Minibinder design against Pasteurella multocida CorC

The starting design is an 83-residue helical minibinder that lies against a mostly helical surface of its target, the magnesium and cobalt efflux protein CorC from Pasteurella multocida, mainly through its first and third helices.

Target sequence: MANEEQSNTYSTESHQKKSFFQSLFGRFFQGELKNREELVEVIRDSEQNELIDQNTREMIEGVMEIAELRVRDIMIPRSQIVFIHTDQNLDSCLDTIIVSAHSRFPVITDERDNIAGILHAKDLLRFLRSNAEEFDLMPLLRPAVIVPESKRVDRMLKDFRSERFHMAIVVDEFGAVSGLVTIEDILEQIVGDIEDEFDEEEIVNIRQLSRHTYAVRALTDIEDFNQQFNTHFADEEVDTIGGVVMQAFGYLPKRGEEITIENIGFKVTSADSRRLIQLRITVTDEQLAEIEKAEELKED

Starting design: RRRRRRRRRLRRAVYRALRLWLNPPPGMSPAEAREELQRLIREYAAENGDDDDDEVDVALLRFVFPILEYLLDDDDGDDFRRR

Co-folded model of the target and the binder:
């Protein structure tokens, strides 16, 4: 016997939202909504009338969009791809993986987009514990899947599912790499960001990697850096720690270059053609003791 | 704060369900993946079972999958099962 009853205002809203989805689903499959534009309009009107919230509307629209998008519309463009090169040694590969935090990497033989395969970061774990073996990248590579820019996203999703792969390299009509697409990118198109950006920003700017080392985003405010590391960098000419480092070099340093400023070692771990992106810093035992003292005073 | 935490949880639940449905781990059969998907949905509902908004969240999770199945169905008619 069904004992469910309408209890109060919020219960009524919940029932209306469920009924809305069931009605929308039925109308869609019965042909009453002739195209996507009509469906989108109904969804938008429902949000304006507070039958569904913005988060729900965005997810429904994301699902509908995968049938209309092409991989070029959602791909990571070539300029943003983090490649591994076949001539990299183990340490260099590990540095790239740690800085980027990606699980899979396209591997190229040179600057001309000769894709050698895909490296899965987990496949390097065996070399971290081995005493003996020379590292060889090539046997670790998995075949790359190549798709054209014009491939529909819904077809890409089908291929990810049926072929059980996670990443595809996108090429233009001349066969040159134009981007890459991952199953995660398609899922994010549907879901939206699953991480709350404001909850994560404090952690991302300055992250301790080991007892004496930190990963620091170049965009970190000088004030925040000074507070964390008990330093006194001036903020009159530049606003960020990346600016301080670049000013100390006198030019835009490349990945791997190092400089010491106020007894703190800075290593460039990521940069593009115009700016620093990420730094690794190394503090002395004396500086670490001062940082730990400052943290104790803040907590009580 | 509570609504923010709920939205974050819903997004994560949808993501996990979609990933499982689209590309289950190696060694998991399609039947096992469907069972695991149903378990995840029930687990989400049970975790928040005192609230009518959780029923809406579960309905949304169930709505997304029929649309995806509809959109992905075209290839079921691959090569000539027609008689």

Binder helix 1 runs over target Met59, Leu187, Val191 and Ile194, while helix 3 meets target Phe21, Phe25, Ile60 and Val63. All structures and effects on binding here are computed, presumably sensible estimates, and none has been measured. Substitutions are always in the binder, and each variant is built on and compared with the baseline, the best design so far.

The first variant is Arg19→Tyr + Leu60→Phe + Arg81→Phe. Arg19 forms a salt bridge with target Glu184 and a hydrogen bond with His166, Leu60 touches target Phe21, Thr56 and Ile60, and Arg81 has no lasting partner. The predicted binding outlook is positive, and this becomes the baseline. Tyr19 keeps the hydrogen bond and lies against target Ile183, Glu184 and Leu187. Phe60 adds target Met59, and Phe81 reaches target Arg36, Met64 and Ala67. The rings probably bury more nonpolar surface, though their separate shares are unknown.

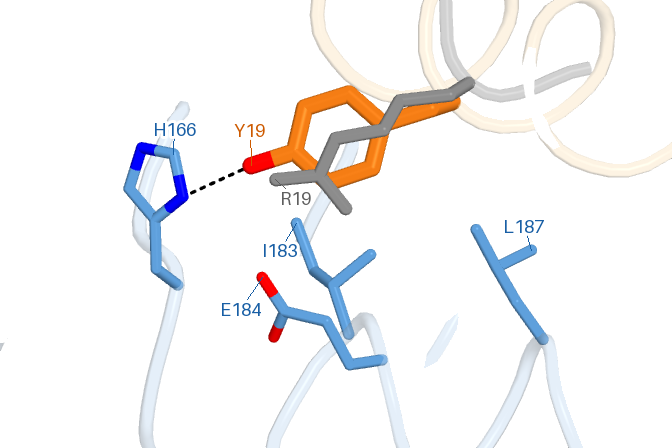
Arg19→Tyr beside target His166, Ile183, Glu184 and Leu187, with the old side chain gray, the new one orange and target residues blue. The close-ups each come from a single predicted structure, whose polar contacts are dashed; a bond that most other predictions lack is treated as absent in the text.

In Arg1→Lys + Arg8→Tyr + Leu22→Gln, Arg1 starts out paired with target Asp221, Arg8 is free, and Leu22 rests on target Leu157, Arg161 and Leu187. As a result of these substitutions, predicted affinity falls sharply. The variant has no reliable placement on the target. A plausible cause is the polar amide at position 22, facing a largely hydrophobic patch.

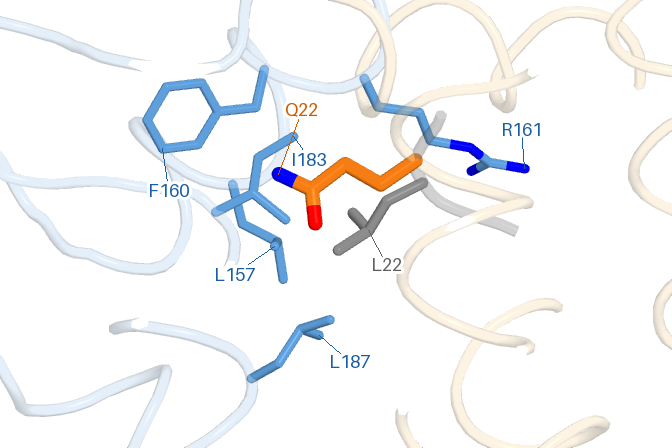
Leu22→Gln, overlaid on the earlier design's pose, near target Leu157, Arg161, Ile183 and Leu187.

Leu10→Ile + Tyr15→Ala + Leu18→Met + Phe80→Leu alters four packing residues. Leu10 touches target Met59, Tyr15 and Leu18 share target Leu187, and Phe80 nestles among target Phe28, Leu33, Arg36 and Leu39. Expected affinity is greatly diminished versus the baseline. The binding arrangement becomes uncertain, perhaps because removing the rings at 15 and 80 weakens two separate anchors at once.

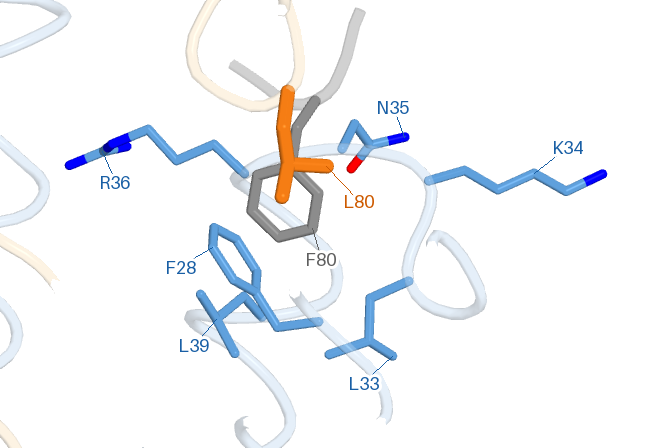
Phe80→Leu among target Phe28, Leu33, Arg36 and Leu39.

Next is Arg4→Tyr + Arg11→Val + Ile67→Phe. Arg4 has no regular contact, Arg11 hydrogen-bonds to target Asn55 and pairs with Glu58 and Glu197, and Ile67 meets target Phe28 and Phe29. The set leaves the modelled hold on the target far looser, with no dependable docking position. Valine cannot replace arginine's polar bonds, and a ring at 67 may crowd its neighbours; either could be responsible.

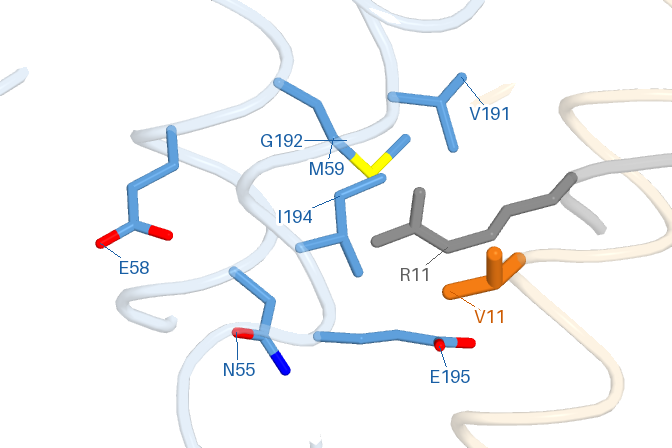
Arg11→Val near target Asn55, Glu58, Met59 and Val191.

Arg1→Ser + Asp52→Glu + Pro66→Gly changes residues that contact target Asp221, Ser14, and Phe25 with Phe29, respectively. The computed outlook for binding is favorable, and all three are carried forward. Ser1 hydrogen-bonds through its backbone to target Asp221 and Asp224, Glu52 shifts to target Ser11, and Gly66 only grazes the phenylalanines. Binder Val56 gains target Ser14, Lys18 and Phe21. Removing a proline may let helix 3 settle better, although that substitution is not tested alone.

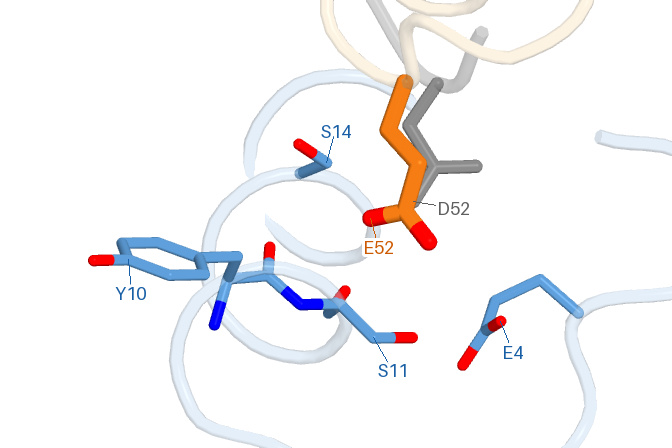
Asp52→Glu near target Tyr10, Ser11 and Ser14.

Arg7→Asn changes a single residue lying against target Asn55. With this substitution, predicted affinity increases, and Asn7 joins the baseline. It touches the same target residue, while binder Leu72 loses contact with target Lys158. The gain belongs to this one change, but the contacts do not explain it.

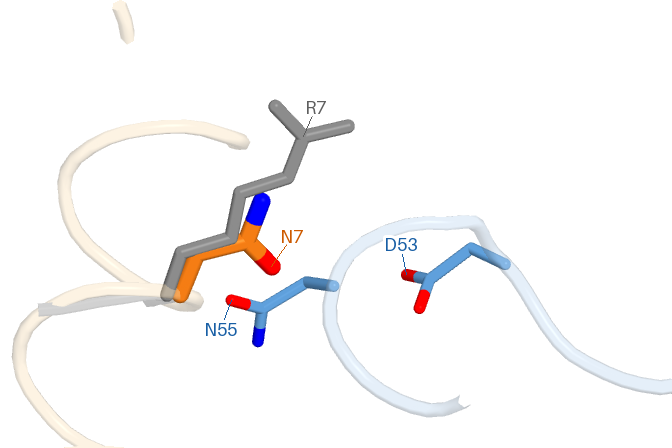
Arg7→Asn beside target Asp53 and Asn55.

In Arg16→Asn + Glu52→Ala + Asp53→Phe, Arg16 has no steady partner, while Glu52 and Asp53 hydrogen-bond to target Ser11 and Ser14, respectively. Modelled affinity drops far below the baseline. None of the new residues keeps a contact. Nonpolar side chains cannot bond to the serine hydroxyls, which probably loosens this end of helix 3.

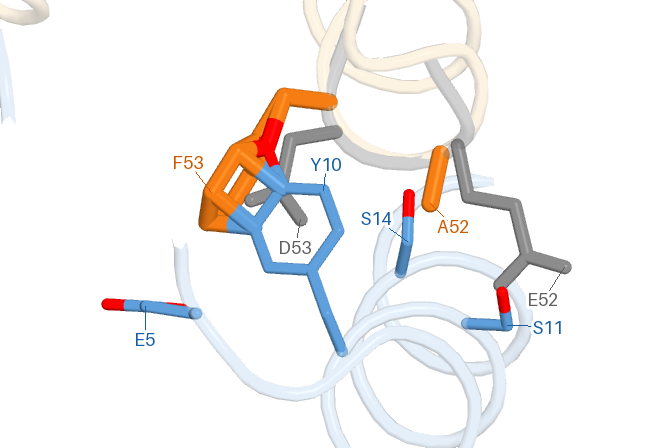
Glu52→Ala + Asp53→Phe near target Tyr10, Ser11 and Ser14.

Asn7→Gln + Glu55→Pro + Phe60→Tyr + Leu68→Asp follows. Asn7 touches target Asn55, Glu55 pairs with target Lys18, Phe60 sits between target Phe21 and Ile60, and Leu68 meets target Val63. These changes leave the predicted grip much weaker, and no trustworthy complex emerges. There are several suspects: proline removes a salt bridge and can disrupt the helix, while a hydroxyl at 60 and a charge at 68 enter nonpolar surroundings.

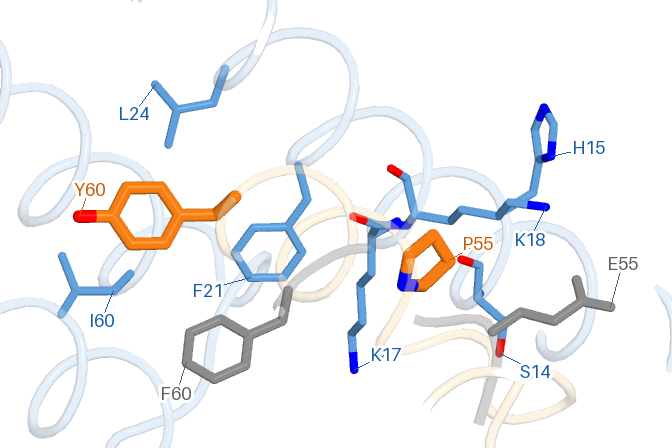
Phe60→Tyr + Glu55→Pro, overlaid on the earlier design's pose, near target Lys18, Phe21 and Ile60.

In Tyr15→Asn + Phe60→Leu + Val64→Trp, Tyr15 initially covers target Leu187 and Val191, Phe60 reaches target Met59, and Val64 skims target Ile60 and Val63. The predicted binding outlook is strongly negative. Asn15 hardly reaches its partners and Leu60 loses target Met59. Trp64 contacts target Met59, Val63 and Ile190, but this apparently cannot offset the lost packing, and its bulk may itself interfere.

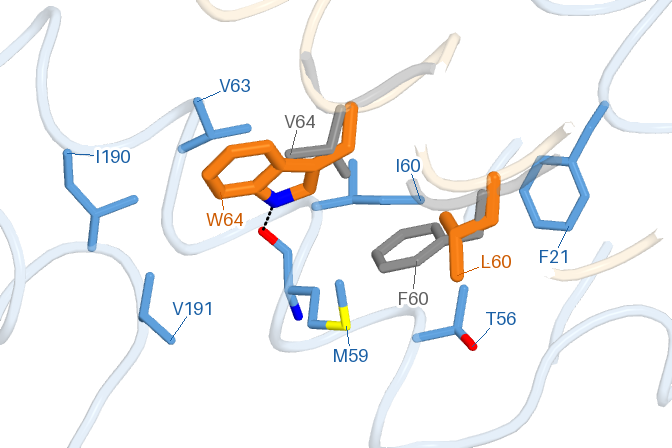
Phe60→Leu + Val64→Trp among target Phe21, Met59, Ile60, Val63 and Ile190.

Arg12→Lys replaces a residue that only brushes target Ile194, Asp199 and Glu201. After the swap, expected affinity holds about level, and the baseline keeps arginine. Lys12 rests on target Ile194. At this peripheral position, one long, positive side chain seems as serviceable as the other.

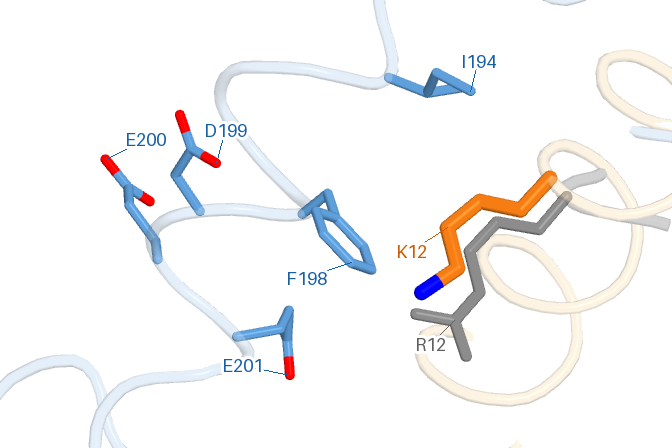
Arg12→Lys near target Ile194, Asp199 and Glu201.

Arg8→Glu + Leu22→Asn + Asp78→Trp starts from Arg8 grazing target Asp199, Leu22 touching target Arg161 and Leu187, and Asp78 paired with target Arg152 but also close to Asp154. Computed affinity is much reduced relative to the baseline. Glu8 has no partner, Asn22 touches only target Leu157, and Trp78 trades the salt bridge for packing on target Val63, Ile66, Ala67 and Asp154. A polar residue at 22 is again a suspect, along with the lost charge pair.

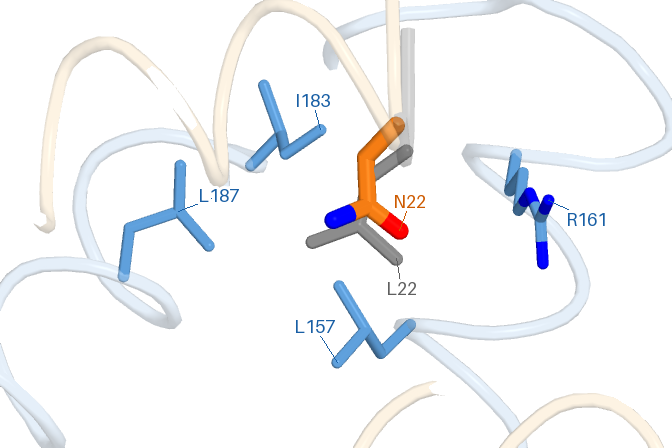
Leu22→Asn near target Leu157, Arg161, Ile183 and Leu187.

In Arg11→Asp + Arg12→Lys + Pro24→Val, Arg11 lies along target Asn55, Met59 and Val191, while Arg12 and Pro24 lightly touch target Ile194 and Arg164, respectively. The combination leaves the modelled hold far looser. Asp11 hydrogen-bonds to target Asn55 but loses the packing, Lys12 has no lasting contact, and the Val24 backbone bonds to target Arg164. Since Lys12 is neutral alone, the likelier cause is the short, acidic residue at 11, though Val24 is not excluded.

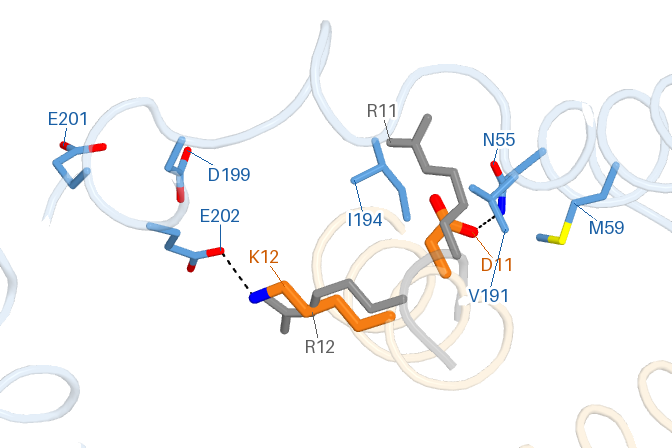
Arg11→Asp + Arg12→Lys near target Asn55, Met59, Val191 and Ile194.

Tyr15→Phe + Leu22→Met + Asp73→Leu changes the residues on target Leu187 and Val191, on target Arg161 and Leu187, and in a salt bridge with target Arg161, respectively. The outlook for binding is predicted to be much poorer. Phe15 still packs broadly, Met22 moves off target Leu187 toward Leu157 and Ile183, and Leu73 merely brushes target Lys158. The lost salt bridge may contribute, but the contacts do not clearly account for so large a drop.

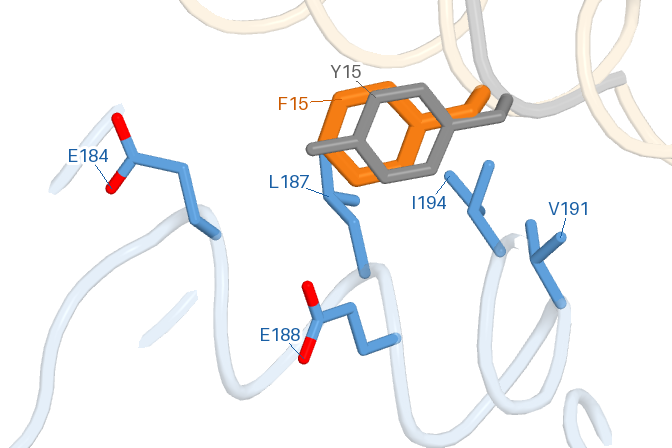
Tyr15→Phe near target Glu184, Leu187, Val191 and Ile194.

Arg12→Tyr + Pro25→Asp + Arg62→Met involves residues in only faint contact with target Ile194, Arg164 and Phe25, respectively. As a result of the changes, predicted affinity decreases steeply. The replacements remain just as marginal, while elsewhere binder Met28 and Asp53 lose hydrogen bonds to target Arg164 and Ser14. The effect may be indirect, through the binder's shape, as the local contacts explain little.

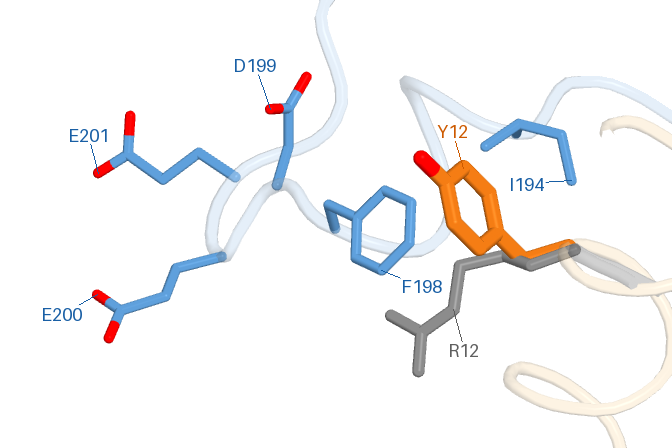
Arg12→Tyr near target Ile194, Phe198 and Asp199.

In Leu18→Met + Trp21→Tyr + Ile67→Leu + Leu68→Phe, Leu18 touches target Leu187, Trp21 lies on target Arg161, Ile67 meets target Phe28 and Val63, and Leu68 also meets Val63. Expected affinity improves over the baseline, and all four are adopted. Met18 adds target Ile190, Tyr21 makes a backbone hydrogen bond to target Arg161, and Leu67 adds target Leu39. Phe68 switches to target Leu157, Leu187 and Ile190. Together they probably fill the hydrophobic surface more completely. Met18 also appeared in an earlier, much weaker variant, which suggests its companions were at fault there.

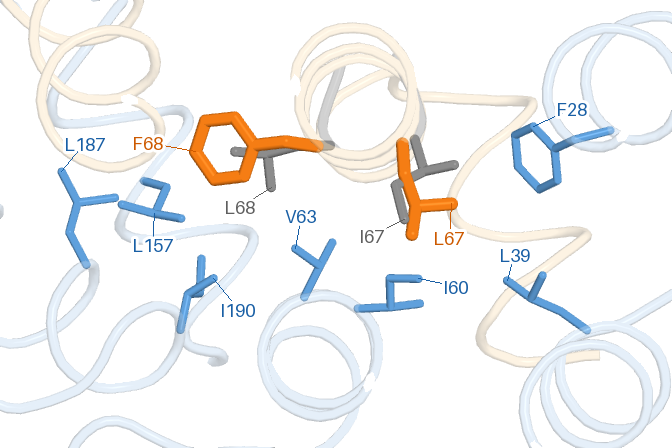
Ile67→Leu + Leu68→Phe among target Phe28, Leu39, Val63, Leu157, Leu187 and Ile190.

Val64→Leu enlarges a residue resting on target Ile60. It leaves the predicted hold about as it was, so valine stays. Leu64 adds target Met59 and Val63, but binder Phe68 loses target Leu187, and the gain and loss may cancel.

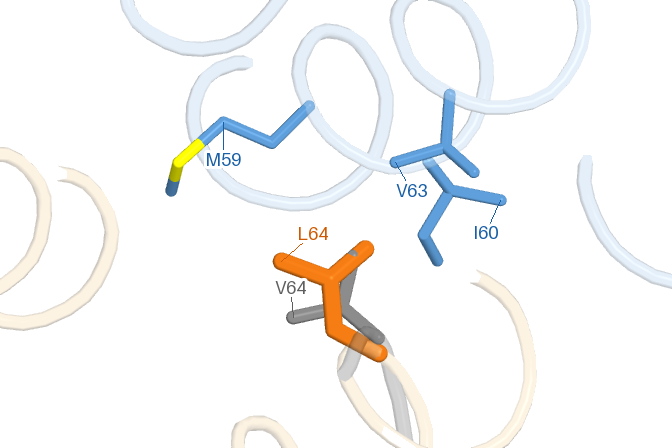
Val64→Leu beside target Met59, Ile60 and Val63.

In Tyr15→Met + Val56→Ala + Phe81→Glu, Tyr15 spans target Leu187, Val191 and Ile194, Val56 meets target Ser14, Lys17, Lys18 and Phe21, and Phe81 covers target Met64 and Ala67. The modelled binding outlook is negative, and the variant is set aside. Met15 touches only target Leu187 and Glu188, Ala56 scarcely reaches its partners, and Glu81 has none. Reduced packing at all three sites is the probable reason.

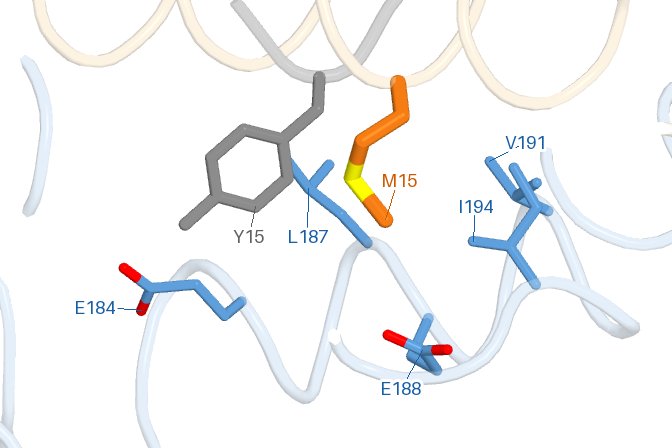
Tyr15→Met near target Leu187, Glu188, Val191 and Ile194.

The best design overall is the baseline set by Leu18→Met + Trp21→Tyr + Ile67→Leu + Leu68→Phe. It also carries Ser1, Asn7, Tyr19, Glu52, Phe60, Gly66 and Phe81. It is predicted to bind far better than the start, through a confidently modelled interface.

Final design: SRRRRRNRRLRRAVYRAMYLYLNPPPGMSPAEAREELQRLIREYAAENGDDEDDEVDVAFLRFVFGLFEYLLDDDDGDDFFRR

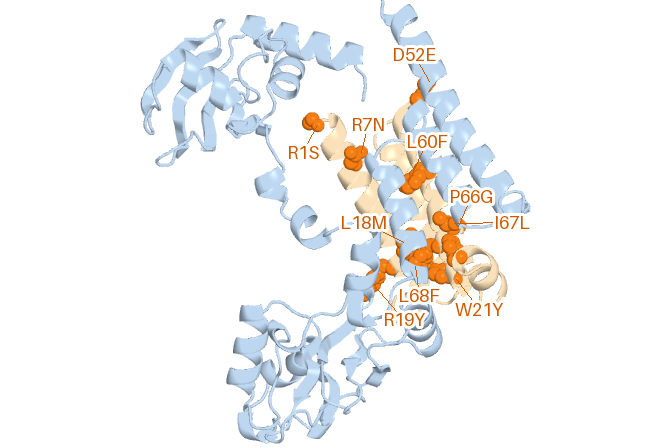
The whole final complex, with the target pale blue, the binder pale orange and side chains that differ from the start as orange spheres.

The predictions favor broad hydrophobic coverage of CorC, though most positions were changed only in groups. Binder Tyr15, Met18, Tyr19, Leu22 and Phe68 surround target Leu187 with aromatic and aliphatic side chains. Binder Val56, Phe60, Phe63, Leu67 and Tyr70 cover the surface formed by target Phe21, Phe25, Phe28 and Ile60. Binder Phe80 and Phe81 add rings near target Leu39 and Met64. Among polar residues, the predictions favor asparagine at binder position 7, a long arginine at 11 reaching target Asn55 and Glu197, and acidic side chains at 52, 53, 55 and 78, near the target's serines, Lys18 and Arg152.

Lysine at binder position 12 and leucine at 64 are tolerated without predicted gain. The predictions argue against replacing binder Tyr15 or Leu22, even conservatively, shortening Arg11, removing the rings at 60, 80 or 81, and putting charge or a hydroxyl into the hydrophobic face of helix 3.